Mutating a minibinder against a DsrE family protein

The target was a DsrE family protein from Nitrososphaerota.

Target sequence: MTEKYAIVSLTDPSDHPRIYHTFLYLYDLKENGVDAELFLDGASAKIIDELEKNPNDIIIPLYDKAVRDGLIKQACGFCANAFKVKDKILETKIQMTAEDGHIELVSSLKMGIEL

Starting binder sequence: LYIIIIDNKYMTIYDADKDETLAVIDSKGNVYYADDNDGRVRVVRDKDGRLVVRIIDKNGKVISLPLPN

Backbone model:
């Protein structure tokens, strides 16, 4: 049985090295047989805008692969709306919480998906 | 379930099953908070001298997350 890890990123994506390492950690965990998923909370909801401003960023291949692989589990809908990136995220496979909801990470993962 | 929370200043390793914060670690490897548990999270140096967050999960699996230089 594979242990499950969650990475919750709150990092402002203008910090490119820290965002880059967050994606490296996601794939390092997966390569070590750990079931790891990434959650984009707070300022990290803006990652799609940051990558648009920096189209040659080395983060982009990792981000695109993580989206394709379904490893970005959820983005904060409240944060996405506040940062005005909601419509862009809706064009991707990334799921969002409702605008009045927060990331439900602990409740969903800790207790299982009871609902 | 381990939750790794990464913001601009800190990496926080949280055990959601026990509601315990195992470590709060800055980008330089300084530990600002850690419950004195069974050594499940430590900052160590690898063979190349790089700072690494070592995590031992509940199954005894060792995960190493290198900190940025």
């Amino acid at each position: 049985m594979t242990e499950k890890y969650a990475i919750v990123s709150l990092t402002d994506p203008s910090d490119h090295p820290r965002i880059y390492h967050t994606f490296l950690y996601l794939y390092d965990l997966k390569e070590n047989g750990v079931d790891a998923e990434l959650f984009l909370d707070g300022a990290s909801a803006k990652i799609i805008d940051e990558l648009e401003k920096n189209p040659n960023d080395i983060i982009i291949p990792l981000y695109d692969k993580a989206v394709r692989d379904g490893l970005i589990k959820q983005a904060c809908g409240f944060c996405a709306n506040a940062f005005k990136v909601k419509d862009k995220i809706l064009e991707t496979k990334i799921q969002m919480t409702a605008e009045d909801g927060h990331i439900e990470l602990v409740s969903s993962l800790k207790m299982g998906i009871e609902l | 379930l381990y939750i790794i929370i990464i913001d601009n200043k800190y990496m926080t390793i949280y055990d959601a099953d026990k509601d315990e914060t195992l470590a709060v670690i800055d980008s330089k490897g300084n530990v600002y908070y850690a419950d004195d548990n069974d050594g499940r999270v430590r900052v160590v140096r690898d063979k190349d001298g790089r700072l690494v967050v070592r995590i031992i999960d509940k199954n005894g699996k060792v995960i190493s997350l290198p900190l940025p230089n």

None of these binders was made or assayed, so every structure and binding effect described here is a prediction.

1. The first design was Tyr2→Phe + Lys61→Tyr. Tyr2, in the binder's first strand, lay against target Tyr5 and paired backbones with Ala6, while Lys61, in strand 7, touched target Asn32 and Val34. Predicted affinity rose, and both mutations were kept. Phe2 added contact with target Glu3 and backbone pairing with Lys4, and Tyr61 reached target Thr2. The longer strand pairing may have helped, though neither mutation was tried alone.

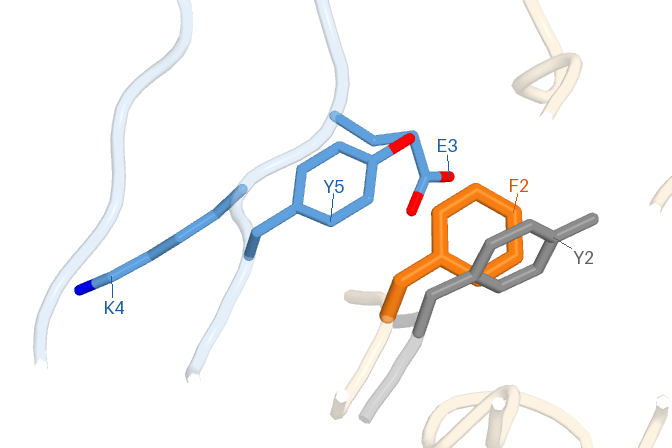
Tyr2→Phe beside target Glu3, Lys4 and Tyr5, with the old side chain gray, the new one orange and target residues blue. Throughout, dashed lines are the polar contacts of just the one model drawn; a bond that most other predictions lack is treated as absent in the text.

2. Next came Asp57→Glu + Ser64→Thr + Pro68→Phe. Asp57 in strand 6 hydrogen-bonded to the target's Glu3 backbone, Ser64 had no lasting contact, and Pro68 in the tail touched target His21. This ranked higher and became the best design so far. Glu57 additionally reached target Thr2 and Tyr5, the Thr64 backbone bonded to target Asn32, and Phe68 covered target His21, Leu24 and Tyr25. Fuller coverage of that helix was one plausible contribution.

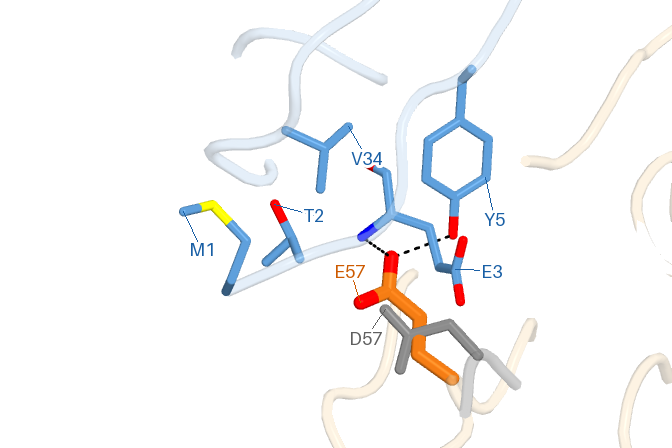
Asp57→Glu with target Thr2, Glu3 and Tyr5.

3. Leu1→Met + Asn8→Asp changed both ends of the first strand. Leu1 had rested on target Lys4 and Leu109, and Asn8 on target Thr11, with a hydrogen bond to the Asp12 backbone. The result was expected to be a weaker binder than design 2. Met1 traded target Leu109 for Ala6 and Leu105. Asp8 kept its hydrogen bond but sat near target Asp15, so charge repulsion may have contributed.

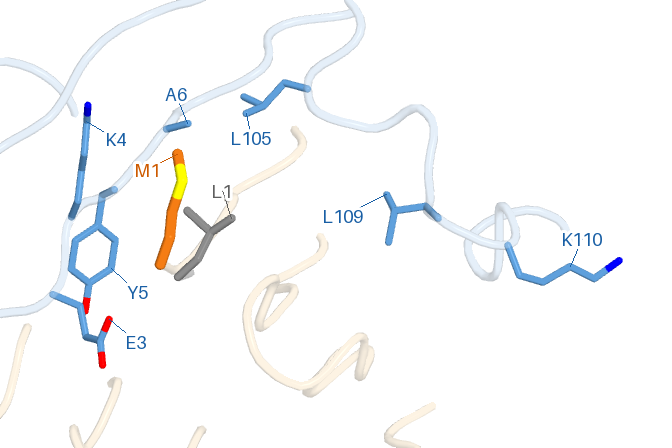
Leu1→Met among target Lys4, Ala6, Leu105 and Leu109.

4. Leu22→Ile + Glu57→Asp altered a strand 3 residue with no stable target contact and the glutamate touching target Thr2, Glu3 and Tyr5. Predicted affinity fell far below that of design 2. Asp57 touched only target Glu3, and binder Phe2 lost its pairing with target Lys4. Those losses might have mattered, but so might the effect of a beta-branched Ile22 on the binder's own fold.

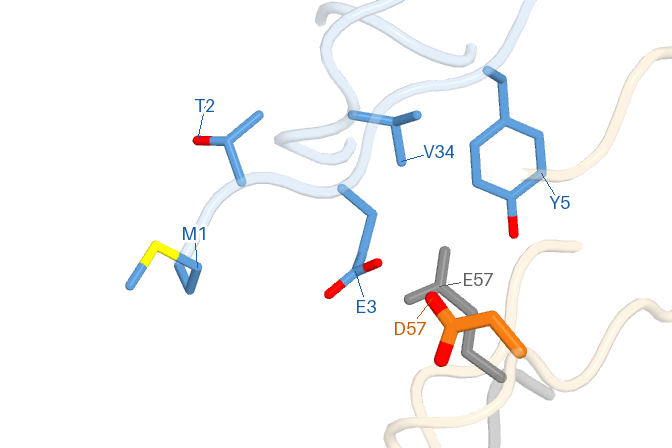
Glu57→Asp near target Thr2, Glu3 and Tyr5.

5. In Lys9→Phe + Met11→Asp, the loop lysine had only grazed target Arg18, while Met11 in strand 2 had leaned on target Tyr25. This ranked lower than design 2. Phe9 stayed peripheral, and Asp11 formed a salt bridge with target Arg18 and hydrogen bonds to His21 and Tyr25. These bonds may not have repaid the cost of stripping water from a carboxylate and giving up methionine's packing.

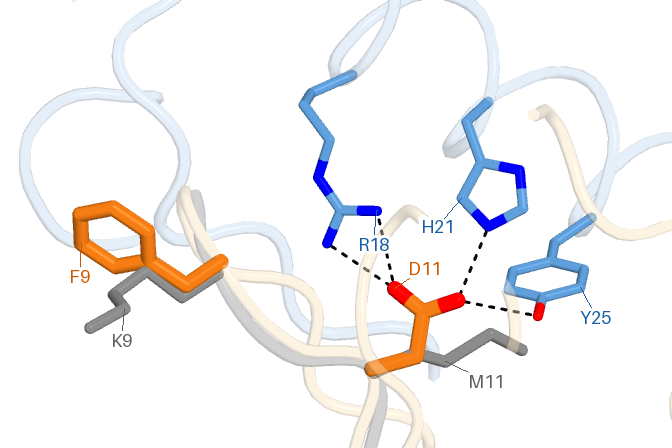
Met11→Asp and Lys9→Phe with target Arg18, His21 and Tyr25.

6. Asn8→Trp + Phe68→Tyr replaced the binder's contact with target Thr11 and Asp12 and its ring on target His21, Leu24 and Tyr25. Relative to design 2, predicted affinity fell. Tyr68 preserved the ring contacts and added a hydrogen bond to target Asp28, but Trp8 hardly engaged the target and lost the Asp12 bond. The bulky loop residue seemed the likelier cause.

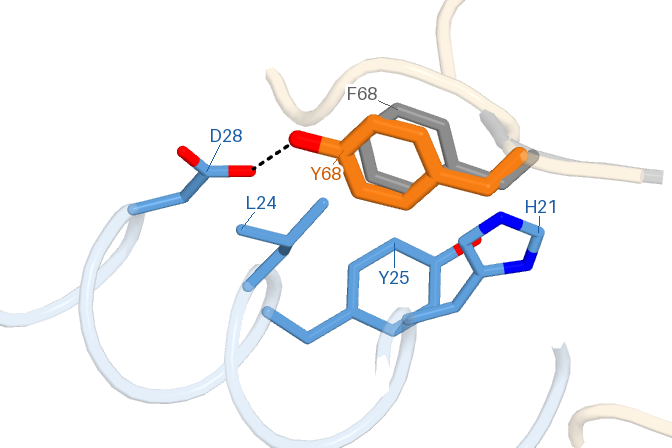
Phe68→Tyr against target His21, Leu24, Tyr25 and Asp28.

7. The next design was Ile4→Phe + Ile6→Ala + Ala16→Leu. Both isoleucines paired backbones with the target's strand, and Ile6 also nestled among target Ile7, Arg18, Thr22 and Tyr25; Ala16 had no regular partner. It ranked far lower than design 2. Phe4 gained target Tyr5 and Ile7, and Leu16 gained target Val106 and Lys110, but Ala6 kept only backbone bonds. Losing the Ile6 packing probably outweighed those additions.

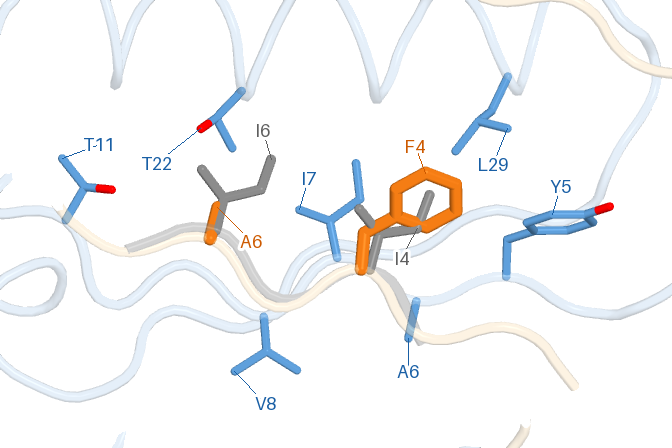
Ile6→Ala and Ile4→Phe with target Tyr5, Ile7, Thr22 and Leu29.

8. Glu57→Asp + Phe68→His revisited the glutamate on target Thr2, Glu3 and Tyr5 and the ring on the target helix. This was expected to be a stronger binder than design 2 and became the best design so far. His68 retained target His21, Leu24 and Tyr25 and hydrogen-bonded to Asp28, while Asp57 contacted only target Glu3. A polar ring seemed to suit this partly charged patch, although the effect was not isolated. Asp57 had also appeared in design 4, which shifted suspicion there toward Ile22.

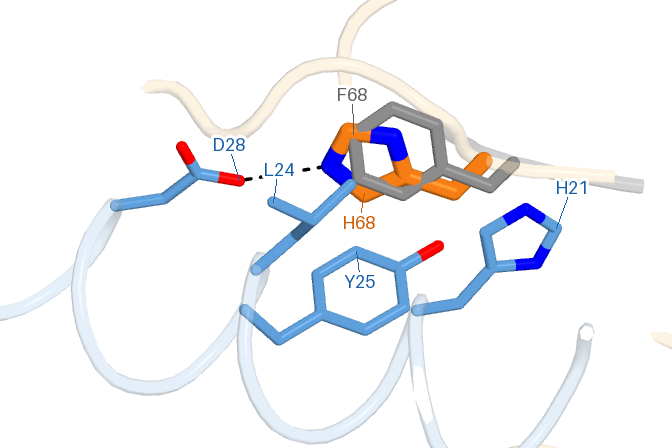
Phe68→His against target His21, Leu24, Tyr25 and Asp28.

9. Asp7→Asn + Asn69→Pro changed two loop positions. Asp7 had lain against target Leu10, with backbone hydrogen bonds to Thr11 and Arg18, whereas the terminal Asn69 merely brushed target His21. Predicted affinity fell sharply from design 8. No reliable bound arrangement emerged, so contacts could not show whether the lost charge or the proline was responsible.

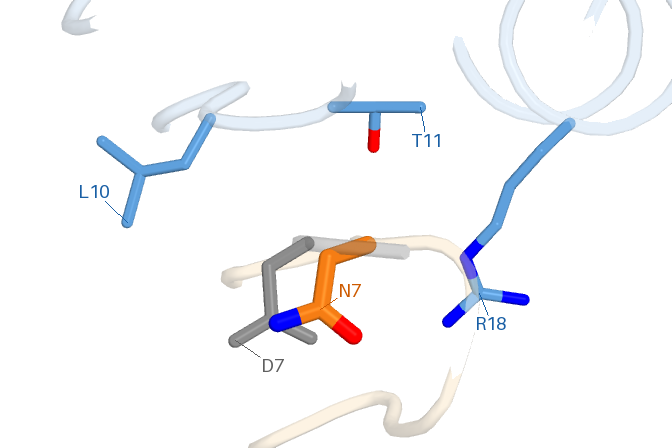
Asp7→Asn, laid onto the earlier design's pose, with target Leu10, Thr11 and Arg18.

10. Ile5→Met + Lys9→Pro + Asp57→Arg replaced residues that, respectively, touched target Leu10, skimmed Arg18 and bonded to the Glu3 backbone. The design ranked far lower than design 8. Its placement on the target was uncertain. Proline could have distorted the loop, or the charge reversal could have unsettled strand 6, but both ideas remained guesses.

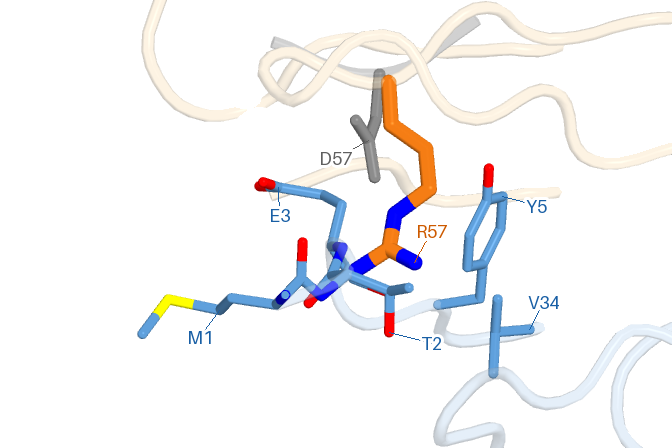
Asp57→Arg, overlaid on the earlier design's pose, near target Thr2, Glu3 and Tyr5.

11. Phe2→Met + Ile4→Glu + Tyr61→Trp involved two residues paired with the target's strand and a tyrosine contacting target Thr2, Asn32 and Val34. A much weaker binder than design 8 was expected. The complex could not be modelled with confidence. Glu4 was a reasonable suspect, since in the earlier arrangement it would have put a charge near hydrophobic target Ile7.

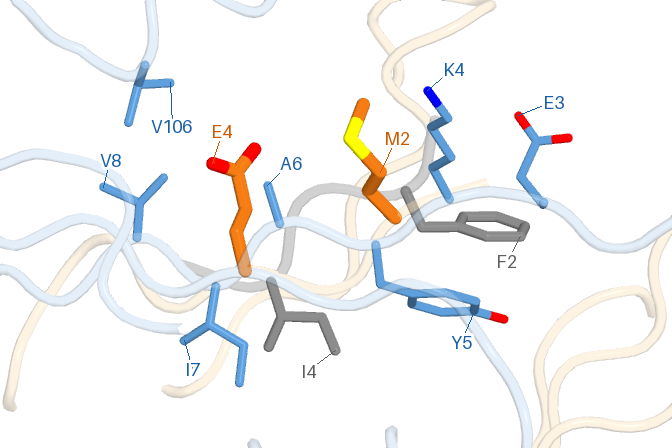
Phe2→Met and Ile4→Glu, superimposed on the earlier design's pose, along target Glu3 through Val8.

12. With Ile3→Met + Ala16→Gln, the outgoing isoleucine had sat against target Val8 and Leu109, and the loop alanine had scarcely reached target Lys110. Predicted affinity was essentially unchanged, and design 8 stayed in place. Both new side chains made only glancing contacts. Binder Ile5 and Tyr14 picked up target Val8 and Leu109, respectively, perhaps compensating.

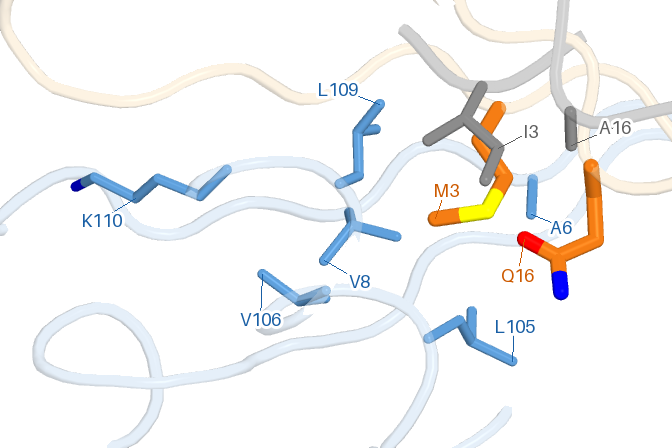
Ile3→Met and Ala16→Gln with target Val8, Leu105, Leu109 and Lys110.

13. Leu1→Trp + Ile4→Met followed. Leu1 had touched target Lys4 and Tyr5, and Ile4 had paired backbones with target Ala6 and Val8. This ranked about level with design 8 and was not carried forward. Trp1 lay on target Lys4, Ala6 and Leu105, while Met4 kept the pairing and reached target Ile7, Tyr25 and Leu29. Both positions apparently tolerated other hydrophobic residues, with no net benefit from the added contacts.

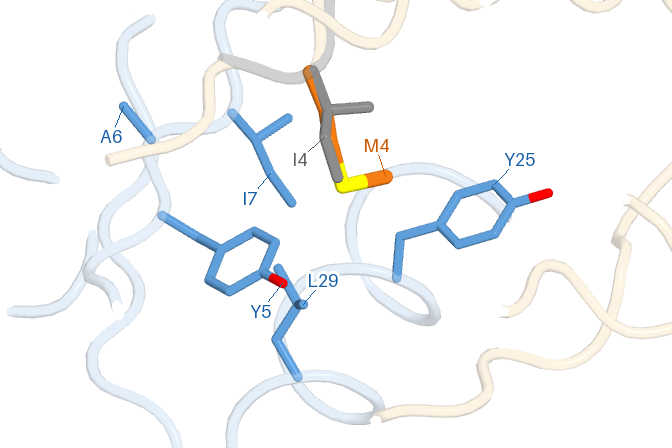
Ile4→Met among target Tyr5, Ile7, Tyr25 and Leu29.

14. Tyr14→Phe + His68→Pro changed the strand 2 tyrosine resting on target Lys110 and the histidine on the target helix. Predicted affinity fell steeply against design 8. Phe14 moved to target Val106, and Pro68 touched target Arg18, His21 and Tyr25 but lost Leu24 and the Asp28 hydrogen bond. Either the altered helix contact or the missing tyrosine hydroxyl could have been costly.

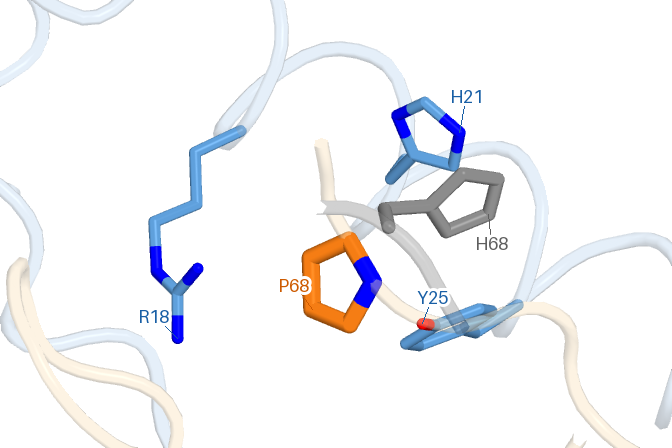
His68→Pro with target Arg18, His21 and Tyr25, the old binder laid onto the new pose.

15. Ile5→Val + Tyr14→Phe + Ile55→Ala trimmed side chains that had met target Leu10, Lys110 and Tyr5, respectively. It ranked far lower than design 8. Val5 touched target Val8 instead, Phe14 had no persistent partner, and Ala55 in strand 6 hardly reached target Tyr5. Reduced packing was a likely cause. Phe14 had now featured in two large drops, though never alone.

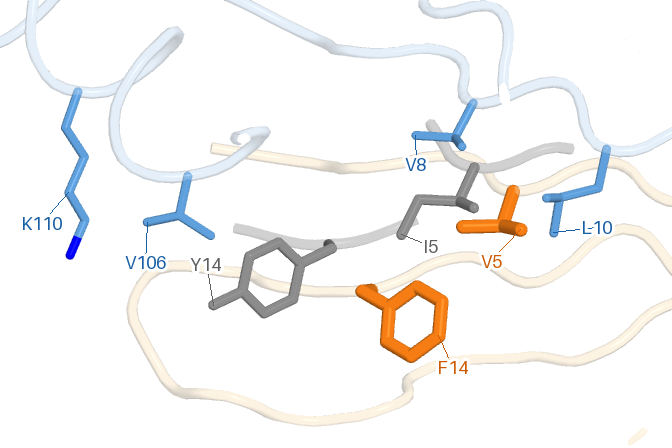
Ile5→Val and Tyr14→Phe with target Val8, Leu10, Val106 and Lys110.

16. Asp7→Glu + Leu67→Arg changed the aspartate beside target Leu10, Thr11 and Arg18 and a tail leucine in faint contact with target Tyr25. This was expected to be a much weaker binder than design 8. Arg67 remained marginal, binder Glu7 and Ile6 each lost backbone hydrogen bonding to target Thr11, and binder Lys58 lost its salt bridge to target Glu3. Together with design 9, this suggested that position 7 might need both the length and the charge of aspartate.

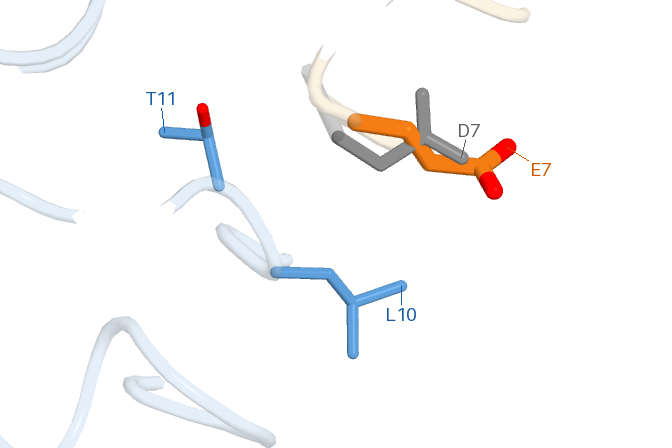
Asp7→Glu beside target Leu10 and Thr11.

Design 8 was the best overall, ranking far higher than the start, with a confidently predicted interface. It carried Tyr2→Phe + Lys61→Tyr + Ser64→Thr + Pro68→His, and position 57 had returned to aspartate.

Final binder sequence: LFIIIIDNKYMTIYDADKDETLAVIDSKGNVYYADDNDGRVRVVRDKDGRLVVRIIDKNGYVITLPLHN

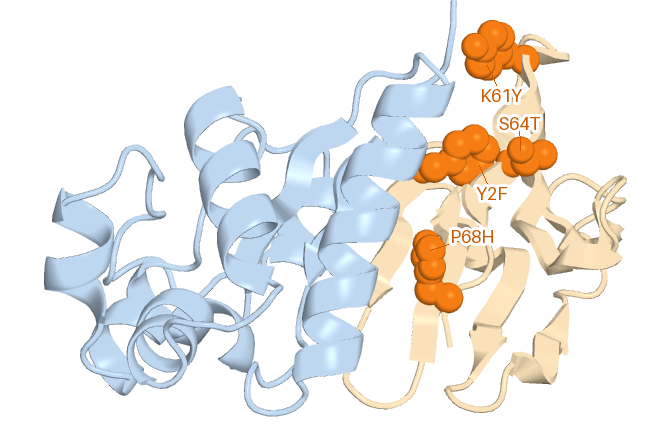
The final complex, with the target pale blue, the binder pale orange and side chains that differ from the start as orange spheres.

The predictions favored a binder whose first strand paired with the target's strand through the backbones of Phe2, Ile4 and Ile6. Hydrophobic side chains suited this stretch, particularly one at position 6 large enough to reach target Ile7, Thr22 and Tyr25, while positions 1, 3 and 4 accepted hydrophobic alternatives. In the following binder loop, the short polar Asp7 and Asn8 were preferred beside target Thr11.

Along the target helix, the predictions favored nonpolar binder Met11 and Leu65 on target Tyr25, and a ring at position 68, with the histidine of the best design also bonding to target Asp28. Binder Tyr14, Ile55 and Tyr61 supplied packing at the edges, and position 57 accommodated either acidic residue.

Since mutations always came in groups, the things to avoid were inferences: shrinking binder positions 5, 6 or 55, placing acids at 4, 8 or 11, adding bulk at 8, replacing Asp7 or Tyr14, and restoring proline at 68. Extra contacts alone did not reliably raise predicted affinity.